# Mutating a nanobody against a nematode fatty acid–CoA ligase

A binding site that mixes nonpolar side chains with charged groups and exposed backbone poses a chemical problem: a binder must cover the greasy surface without stranding polar atoms away from water. Such a site was examined on a sequence from the long-chain-fatty-acid–CoA ligase of Strongyloidea, possibly a single domain, with a nanobody as the binder. All structures and judgements of binding here were computed, and none was measured.

Target sequence: MSYREVEAKVSVVAAGLKDLATGDEPKVVIFAETRAHWLITALACFRANIPIVTVYATLGEDAIAHAIDETGSSILVTSSELLVKVVNLGKRCASLHTLVYFPKVDKAAPEPDLTQFQYVYIT

Starting nanobody: QVQLQESGGGLVQAGGSLRLSCAASGNSYPLFGRGWYRQAPGKEREFVAAIFPRGTTVYADSVKGRFTISRDNAKNTVYLQMNSLKPEDTAVYYCASEFGYYWGQGTQVTVSS

The two are predicted to dock like this:
């Protein structure tokens, strides 16, 4: 992906995050492996003036919940590989209502039950 | 697995109109966003338009006022209405999920002068 393509993608994703970021001072938690899409999400948050919280992909449910509760974050961005770690967070974390996740491109994997989240989007 | 299928491309005279469709299938949850990109011969692929879940739309400057992106959630389909077409709009048009994980195969649009 060229630099020009990245810049355009960041601008478009920023508009999409602003679309989701309704209410008072929404914050995004990024819980994903450090890949290009992780970086695009972070840059898009900066472009949209949305506070971000990054959480290491190796952390467990308790650490993730603590980060969300400490910040009052409302949107969780993650990967399909990490969904099993976050399935209980929608009920556990009062501020968290929206989940956005990147699918695994090369495989269709069964998706866990995500009904604890008010809104779920695949990207 | 998610699939995106474009339709509606073709040959049209300058000043004419065309409507592209992008049907999605295989997604268990709504897509975060869907957009249109285009690539003319010898050029880099460029962004055209996108639509997001709560209705926010984004357009490239070159198409503002002429192109309109819309959706029909019941059909899991996004549309690109292209009016006032110009020869420089000639390209292969691709539907993509935002973040670019899913791409259609493309549909040719040719605008003759």
């Amino acid at each position: 992906m060229s630099y020009r393509e990245v810049e355009a993608k960041v601008s478009v994703v920023a508009a999409g995050l602003k679309d989701l970021a309704t209410g008072d001072e929404p914050k995004v938690v990024i819980f994903a492996e450090t890949r290009a899409h992780w970086l695009i999400t972070a840059l898009a948050c900066f472009r949209a003036n949305i506070p971000i919280v990054t959480v290491y992909a190796t952390l467990g449910e308790d650490a993730i919940a603590h980060a969300i509760d400490e910040t009052g974050s409302s949107i969780l961005v993650t990967s399909s590989e990490l969904l099993v770690k976050v399935v209980n967070l929608g009920k556990r974390c009062a501020s968290l209502h929206t989940l956005v996740y990147f699918p695994k491109v090369d495989k269709a994997a069964p998706e866990p039950d995500l009904t604890q989240f008010q809104y779920v989007y695949i990207t | 697995q998610v699939q995106l299928q474009e339709s509606g491309g073709g040959l049209v005279q300058a000043g004419g109109s065309l409507r592209l469709s992008c049907a999605a299938s295989g997604n268990s949850y709504p897509l975060f966003g869907r957009g249109w990109y285009r690539q003319a011969p010898g050029k880099e692929r460029e962004f055209v338009a996108a639509i997001f879940p709560r209705g926010t739309t984004v357009y490239a400057d070159s198409v503002k006022g002429r192109f309109t992106i819309s959706r029909d959630n019941a059909k899991n389909t996004v549309y690109l209405q292209m009016n006032s077409l110009k020869p420089e709009d000639t390209a292969v048009y691709y539907c993509a999920s935002e973040f670019g994980y899913y791409w259609g195969q493309g549909t040719q649009v040719t605008v003759s002068s």

Residues are numbered sequentially along each chain, not by an antibody scheme. Initially, the nanobody's CDR1 lay along the target's terminal strand, CDR2 against the helix bearing D19, and CDR3 near target H37 and F102. Each candidate was made from the working design, the best so far, and compared with it. Mutations always refer to the nanobody.

## 1. Y29→N + F32→N + P53→V

In CDR1, Y29 rested on target Y101, L114 and V120, while F32 covered target G16, L17, L20 and T123 and shared a backbone hydrogen bond with I122. P53, in CDR2, touched target Y121. The candidate was a far poorer predicted binder and was discarded. The nanobody settled differently, with both asparagines largely disengaged, although the V53 backbone bonded to target D19. Removing aromatic rings from nonpolar surface probably mattered, but no single mutation could be blamed.

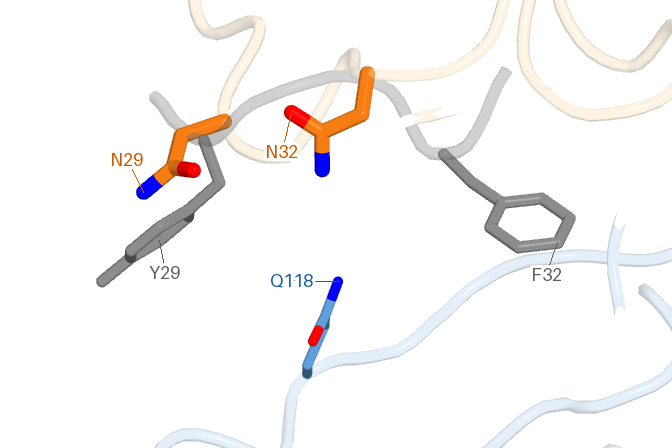
F32→N and Y29→N near target Q118, with the old binder laid onto the new pose; old side chains are gray, new ones orange and target residues blue. In every panel, a dashed line is a polar contact in that particular model; the discussion ignores those that don't recur across predictions.

## 2. P30→I + L31→P + R34→M

Within CDR1, P30 touched target Y121 and bonded backbone to backbone with I122, L31 leaned on I122, and R34 had no lasting partner. Together, the mutations were predicted to impair binding severely and were rejected. I30 kept the proline's contacts, P31 only grazed the target, and M34 remained unengaged. Proline at 31 may have strained the loop, or R34 may have supported it internally.

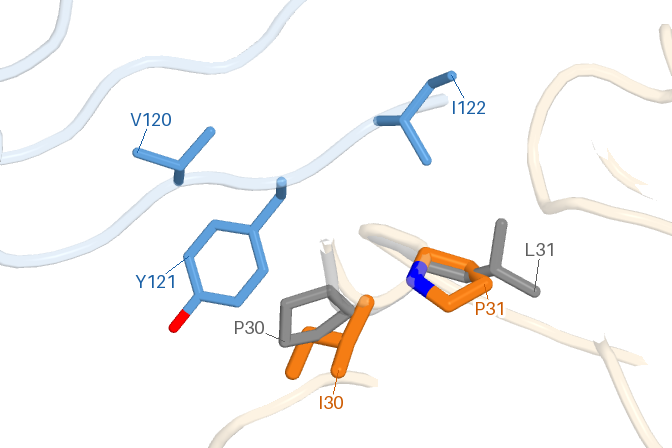
P30→I and L31→P beside target V120, Y121 and I122.

## 3. F52→D + G55→E + F99→W

In CDR2, F52 lay across target V12, A15, G16 and D19, and the G55 backbone bonded to D19. F99, in CDR3, contacted target V13, H37, F102 and T123. Inferior by the score, this candidate was set aside. D52 brought negative charge close to target D19, E55 found no partner, and W99 lost target H37. Neighbouring backbone bonds to D19 also disappeared, suggesting that charge repulsion had loosened CDR2.

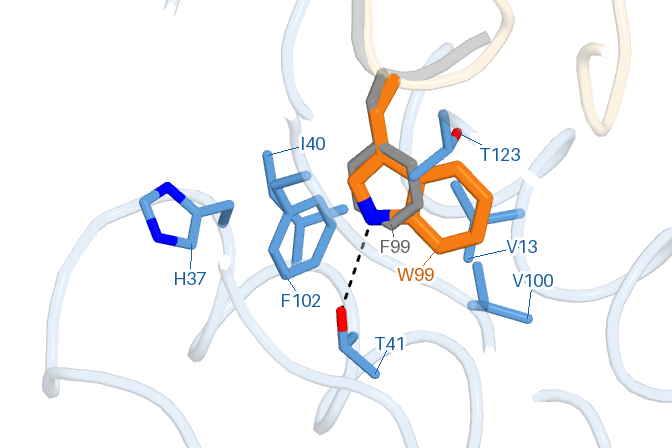
F99→W among target V13, H37, F102 and T123.

## 4. F52→N

Here the ring spanning the target helix from V12 to D19 became a short amide. The candidate was less likely to bind, by the model, and was dropped. N52 hydrogen-bonded to target D19 but no longer reached V12 or A15, and the backbones of binder R54 and T56 released D19. The new bond apparently could not repay those losses.

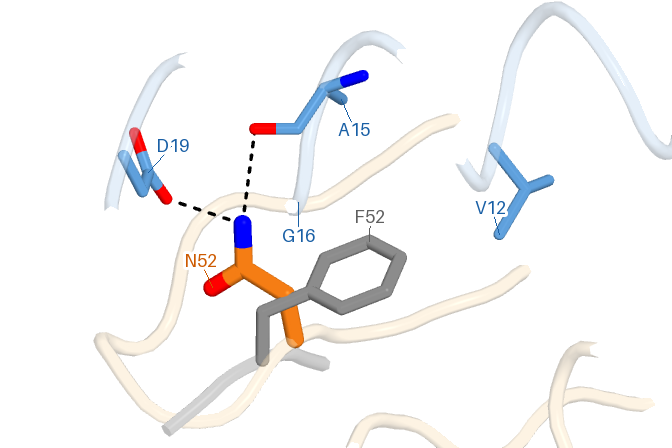
F52→N against target V12, A15, G16 and D19.

## 5. G100→R

G100, in CDR3, made only glancing contact with target K9. Arginine there was predicted to impair binding, so glycine stayed. The new side chain placed its positive charge near that lysine, making repulsion the likely cause, although lost backbone flexibility could also have contributed.

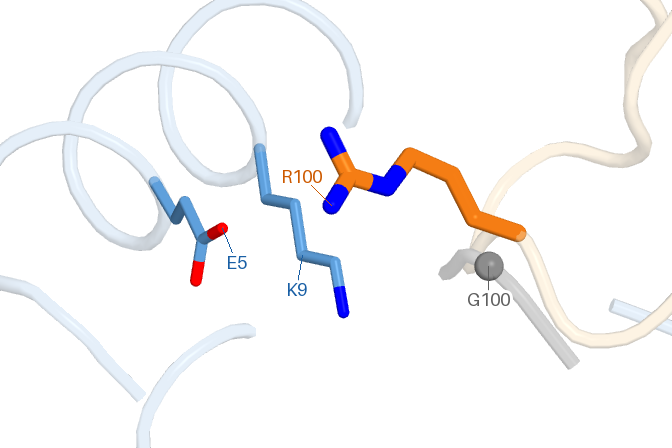
G100→R near target E5 and K9.

## 6. P30→I

The proline touching target Y121 and bonding to the I122 backbone was now replaced alone. Predicted binding was essentially unchanged, and the working design stood. Isoleucine preserved both interactions, as a nonpolar residue with the same backbone carbonyl reasonably could. The loss in candidate 2 therefore probably involved L31→P or R34→M.

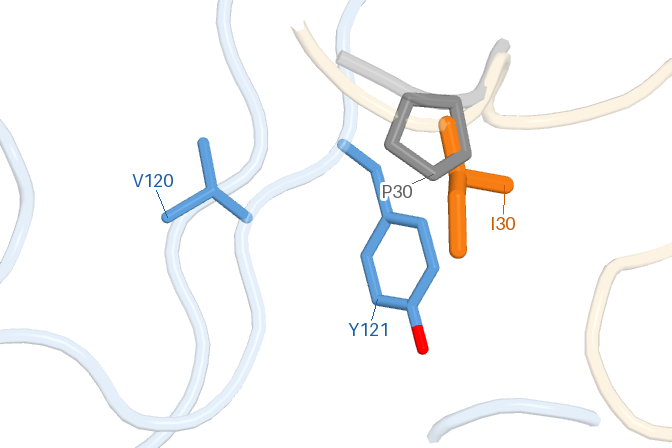
P30→I beside target V120 and Y121.

## 7. P53→E + F99→N + Y102→W

P53 touched target Y121, F99 sat among target V13, H37, F102 and T123, and Y102, also in CDR3, rested on target P103. The candidate was about level by the score and was not adopted. E53 still touched Y121, N99 formed hydrogen bonds to target K9 and T123, and W102 extended to target V105 and T123. These gains may have offset the missing ring at 99.

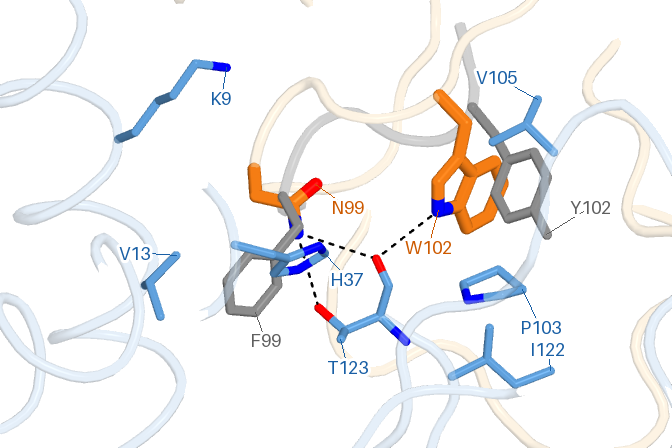
F99→N and Y102→W with target K9, P103, V105 and T123.

## 8. F52→Q

Glutamine replaced the ring covering target V12, A15, G16 and D19. By the model, the candidate was about as likely to bind, and phenylalanine was retained. Q52 still lay along V12, A15 and G16 and bonded to the V12 backbone, while CDR2 kept its backbone bonds to D19. Comparison with asparagine suggested that reach mattered more than aromaticity.

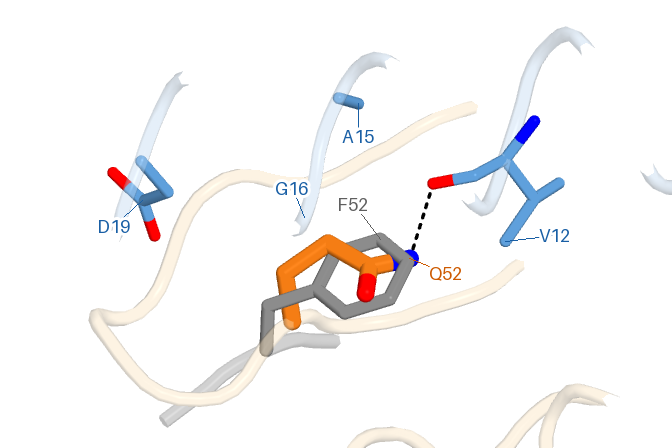
Q52, from F52→Q, alongside target V12, A15, G16 and D19.

## 9. E98→R

E98, in CDR3, leaned against target V12. Reversing its charge produced a much poorer predicted binder, which was discarded. R98 still touched V12, so the contacts did not explain the result. Unwelcome positive charge in the region of target K9 was one possibility.

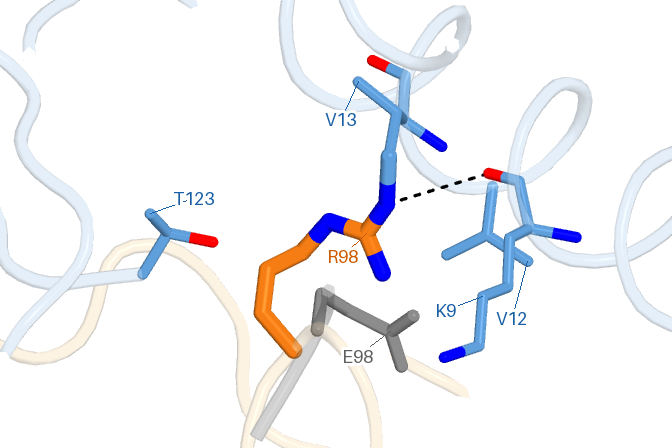
E98→R with target K9, V12, V13 and T123.

## 10. F52→S

A small hydroxyl side chain took the place of the ring on target V12, A15, G16 and D19. This was predicted to impair binding and was not kept. S52 bonded to D19 but left the helix face uncovered, and binder R54 lost its backbone bond to D19. Like asparagine, serine seemed too short.

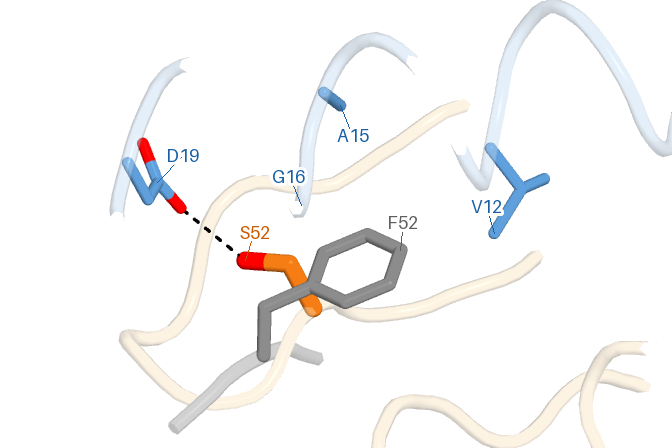
F52→S facing target V12, A15, G16 and D19.

## 11. S97→Y

At the base of CDR3, S97 only brushed target K9 and T123. Tyrosine made no appreciable difference by the score, leaving the working design in place. Y97 found no consistent partner, but the nanobody repositioned: its V58 gained target S11 and V12, while its Y29 lost V120 and its P53 lost Y121. These exchanges appeared to cancel.

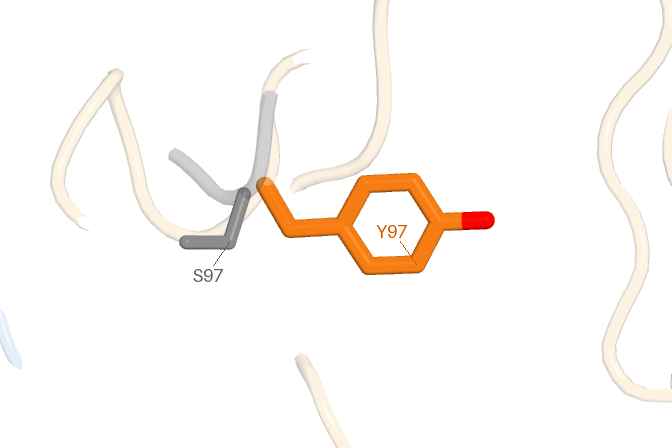
S97→Y, with the old binder laid onto the new pose and no target residue close enough to draw.

## 12. L31→Y + A50→W + R54→K

L31 rested on target I122. In CDR2, A50 grazed target V12, and R54 touched target D19 and T22, bonding to D19 through its backbone. Markedly inferior by the score, the combination was rejected. Y31 hardly reached the strand, W50 contacted V12, and K54 kept D19 but lost T22. These modest changes did not explain so large a decline, though bulky W50 may have crowded its neighbours.

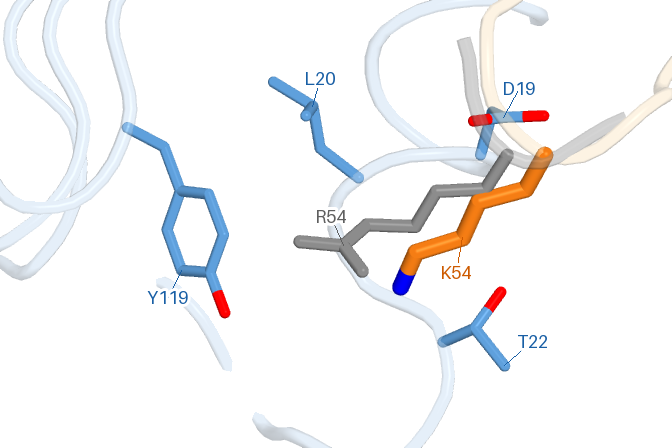
R54→K near target D19, L20, T22 and Y119.

## 13. R54→H + F99→W + Y101→D

R54 engaged target D19 and T22, and F99 touched target V13, H37, F102 and T123. The binder's Y101, in CDR3, bonded to target H37 and lay against F102 and P103. The candidate was a better predicted binder and became the working design. H54 added hydrogen bonds to D19 and contact with L20, while D101 kept the bond to H37. W99 reached into a largely nonpolar pocket including target L17, I40, T41, V77 and V100. Deeper burial plausibly helped, but W99 had also appeared in the inferior candidate 3, and no mutation could be credited alone.

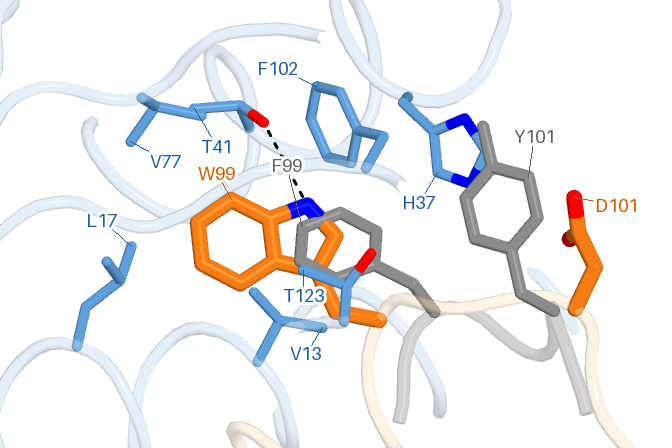
F99→W and Y101→D among target V13, L17, H37, T41, V77 and F102.

## 14. F32→Y

F32 now contacted target G16, L20 and T123, keeping its backbone bond to I122. Adding a hydroxyl made binding less likely, by the model, so phenylalanine remained. Y32 bonded to target D19 and the backbones of G16 and L20, but lost T123. Burying the hydroxyl may have cost more than those bonds returned.

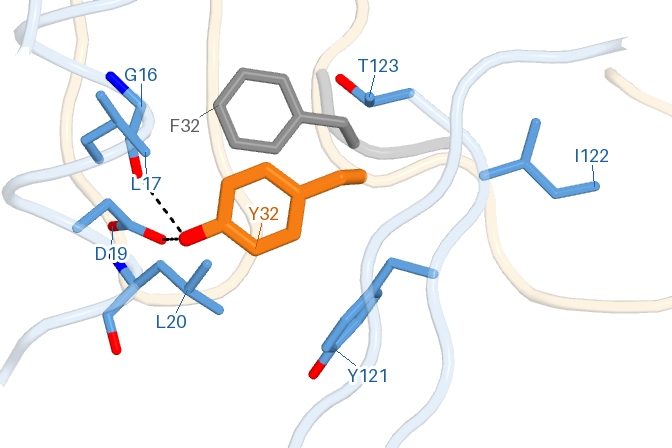
F32→Y with target G16, D19, L20, I122 and T123.

## 15. A50→T + F52→H + G55→H

In CDR2, A50 skimmed target V12, F52 covered the helix from V12 to D19, and the G55 backbone bonded to D19. This set was predicted to impair binding and was abandoned. T50 touched V12 and H52 preserved the ring's contacts, but H55 lost the bond to D19. As in candidate 3, replacing glycine may have disturbed the turn, although its effect was never isolated.

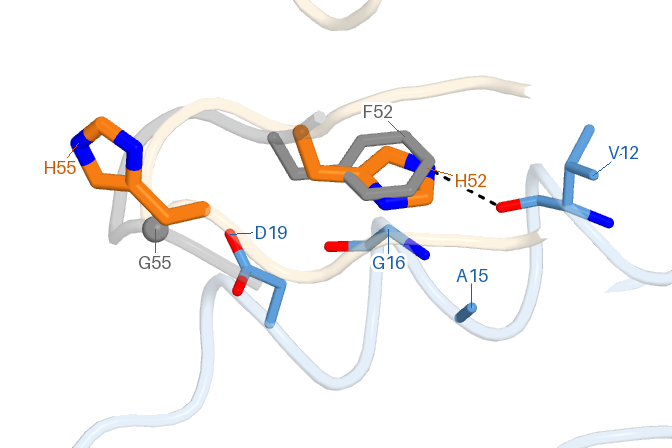
F52→H and G55→H along target V12, A15, G16 and D19.

## 16. W99→Y

W99 occupied the pocket lined by target V13, L17, I40, T41, V77, V100, F102 and T123. Tyrosine proved superior by the score and was carried forward. Y99 gave up L17, V77 and V100, but touched target H37 and hydrogen-bonded to T41. Elsewhere, binder H54 gained a bond to target Y121. A ring whose hydroxyl met a polar partner apparently suited the pocket better than greater bulk did.

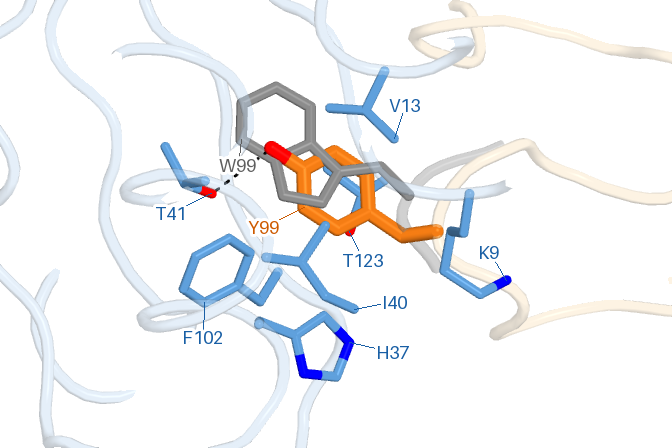
W99→Y among target V13, H37, I40, T41 and F102.

## 17. Y29→L + P30→L + P53→H

Y29 lay on target Y101, L114 and V120, both prolines touched target Y121, and P30 bonded to the I122 backbone. The result was a poorer predicted binder and was not retained. L30 and H53 kept their predecessors' contacts, and the H53 backbone bonded to target D19, but L29 made only faint contact. Losing the tyrosine was a plausible cause, though binder H54 also parted from target Y119 and Y121.

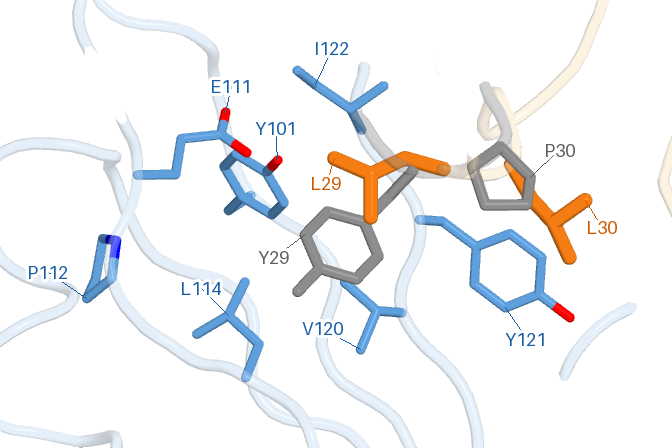
Y29→L and P30→L near target Y101, L114, V120 and Y121.

## 18. P53→F

The CDR2 proline resting on target Y121 was exchanged for an aromatic residue. Because this was predicted to impair binding, proline stayed. F53 touched Y121 without finding new partners, while binder H54 lost target Y119 and binder Y102 lost T123. The larger ring may have nudged the interface out of place.

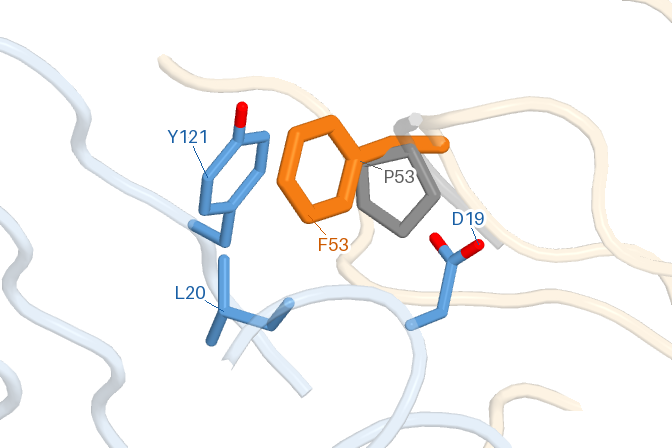
P53→F beside target D19, L20 and Y121.

## 19. E98→P

E98 still leaned on target V12. With proline there, the candidate was more likely to bind, by the model, and became the working design. P98 kept that contact and binder F32 gained target V13, although H54 lost target Y119 and Y121. The contacts offered no clear explanation. A compact, uncharged ring may have suited the valine and stiffened CDR3, which would also fit the poor showing of long, charged arginine.

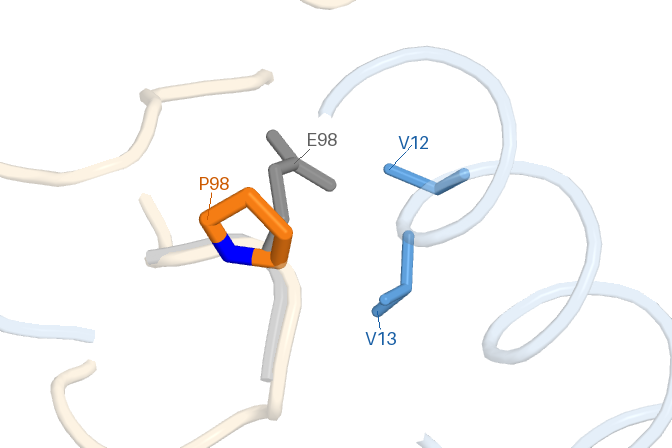
E98→P against target V12 and V13.

## The resulting design and what the target favors

Candidate 19 was the best overall, carrying R54→H + E98→P + F99→Y + Y101→D relative to the start. It was a far better predicted binder than the starting nanobody, and its interface was modelled with confidence.

Final nanobody: QVQLQESGGGLVQAGGSLRLSCAASGNSYPLFGRGWYRQAPGKEREFVAAIFPHGTTVYADSVKGRFTISRDNAKNTVYLQMNSLKPEDTAVYYCASPYGDYWGQGTQVTVSS

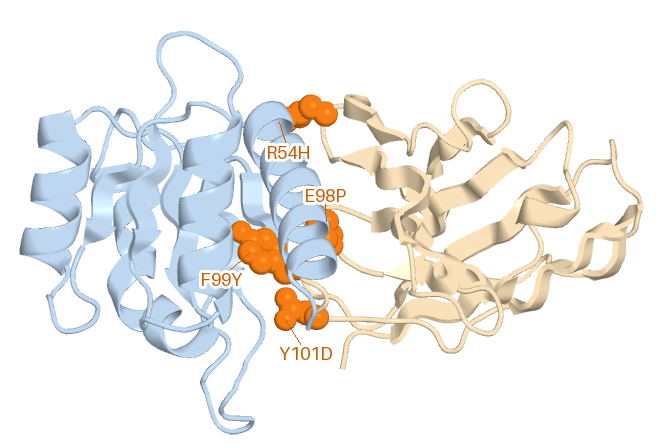
The whole final complex, with the target pale blue, the binder pale orange and side chains that differ from the start as orange spheres.

In CDR1, the predictions favored keeping Y29 over target Y101, L114 and V120, and F32, without a hydroxyl, over target G16, L17 and L20. Backbone bonds from binder positions 30 and 32 held target I122, and position 30 accepted proline or isoleucine. In CDR2, they favored a side chain at 52 long enough to cover target V12 and A15, such as phenylalanine or glutamine, followed by P53 and a turn of H54, G55 and T56 bonded to target D19. In CDR3, they favored proline at 98 against target V12 and tyrosine at 99 reaching target T41, with D101 bonded to target H37. H54 and D101 were supported only as part of a combination.

The predictions weighed against arginine at binder positions 98 and 100, short polar residues at 52 and phenylalanine at 53, and less conclusively against acidic residues near target D19 or replacing G55. Extra hydrogen bonds were no guarantee of better predicted binding, and appeared most useful where the surrounding nonpolar fit was preserved.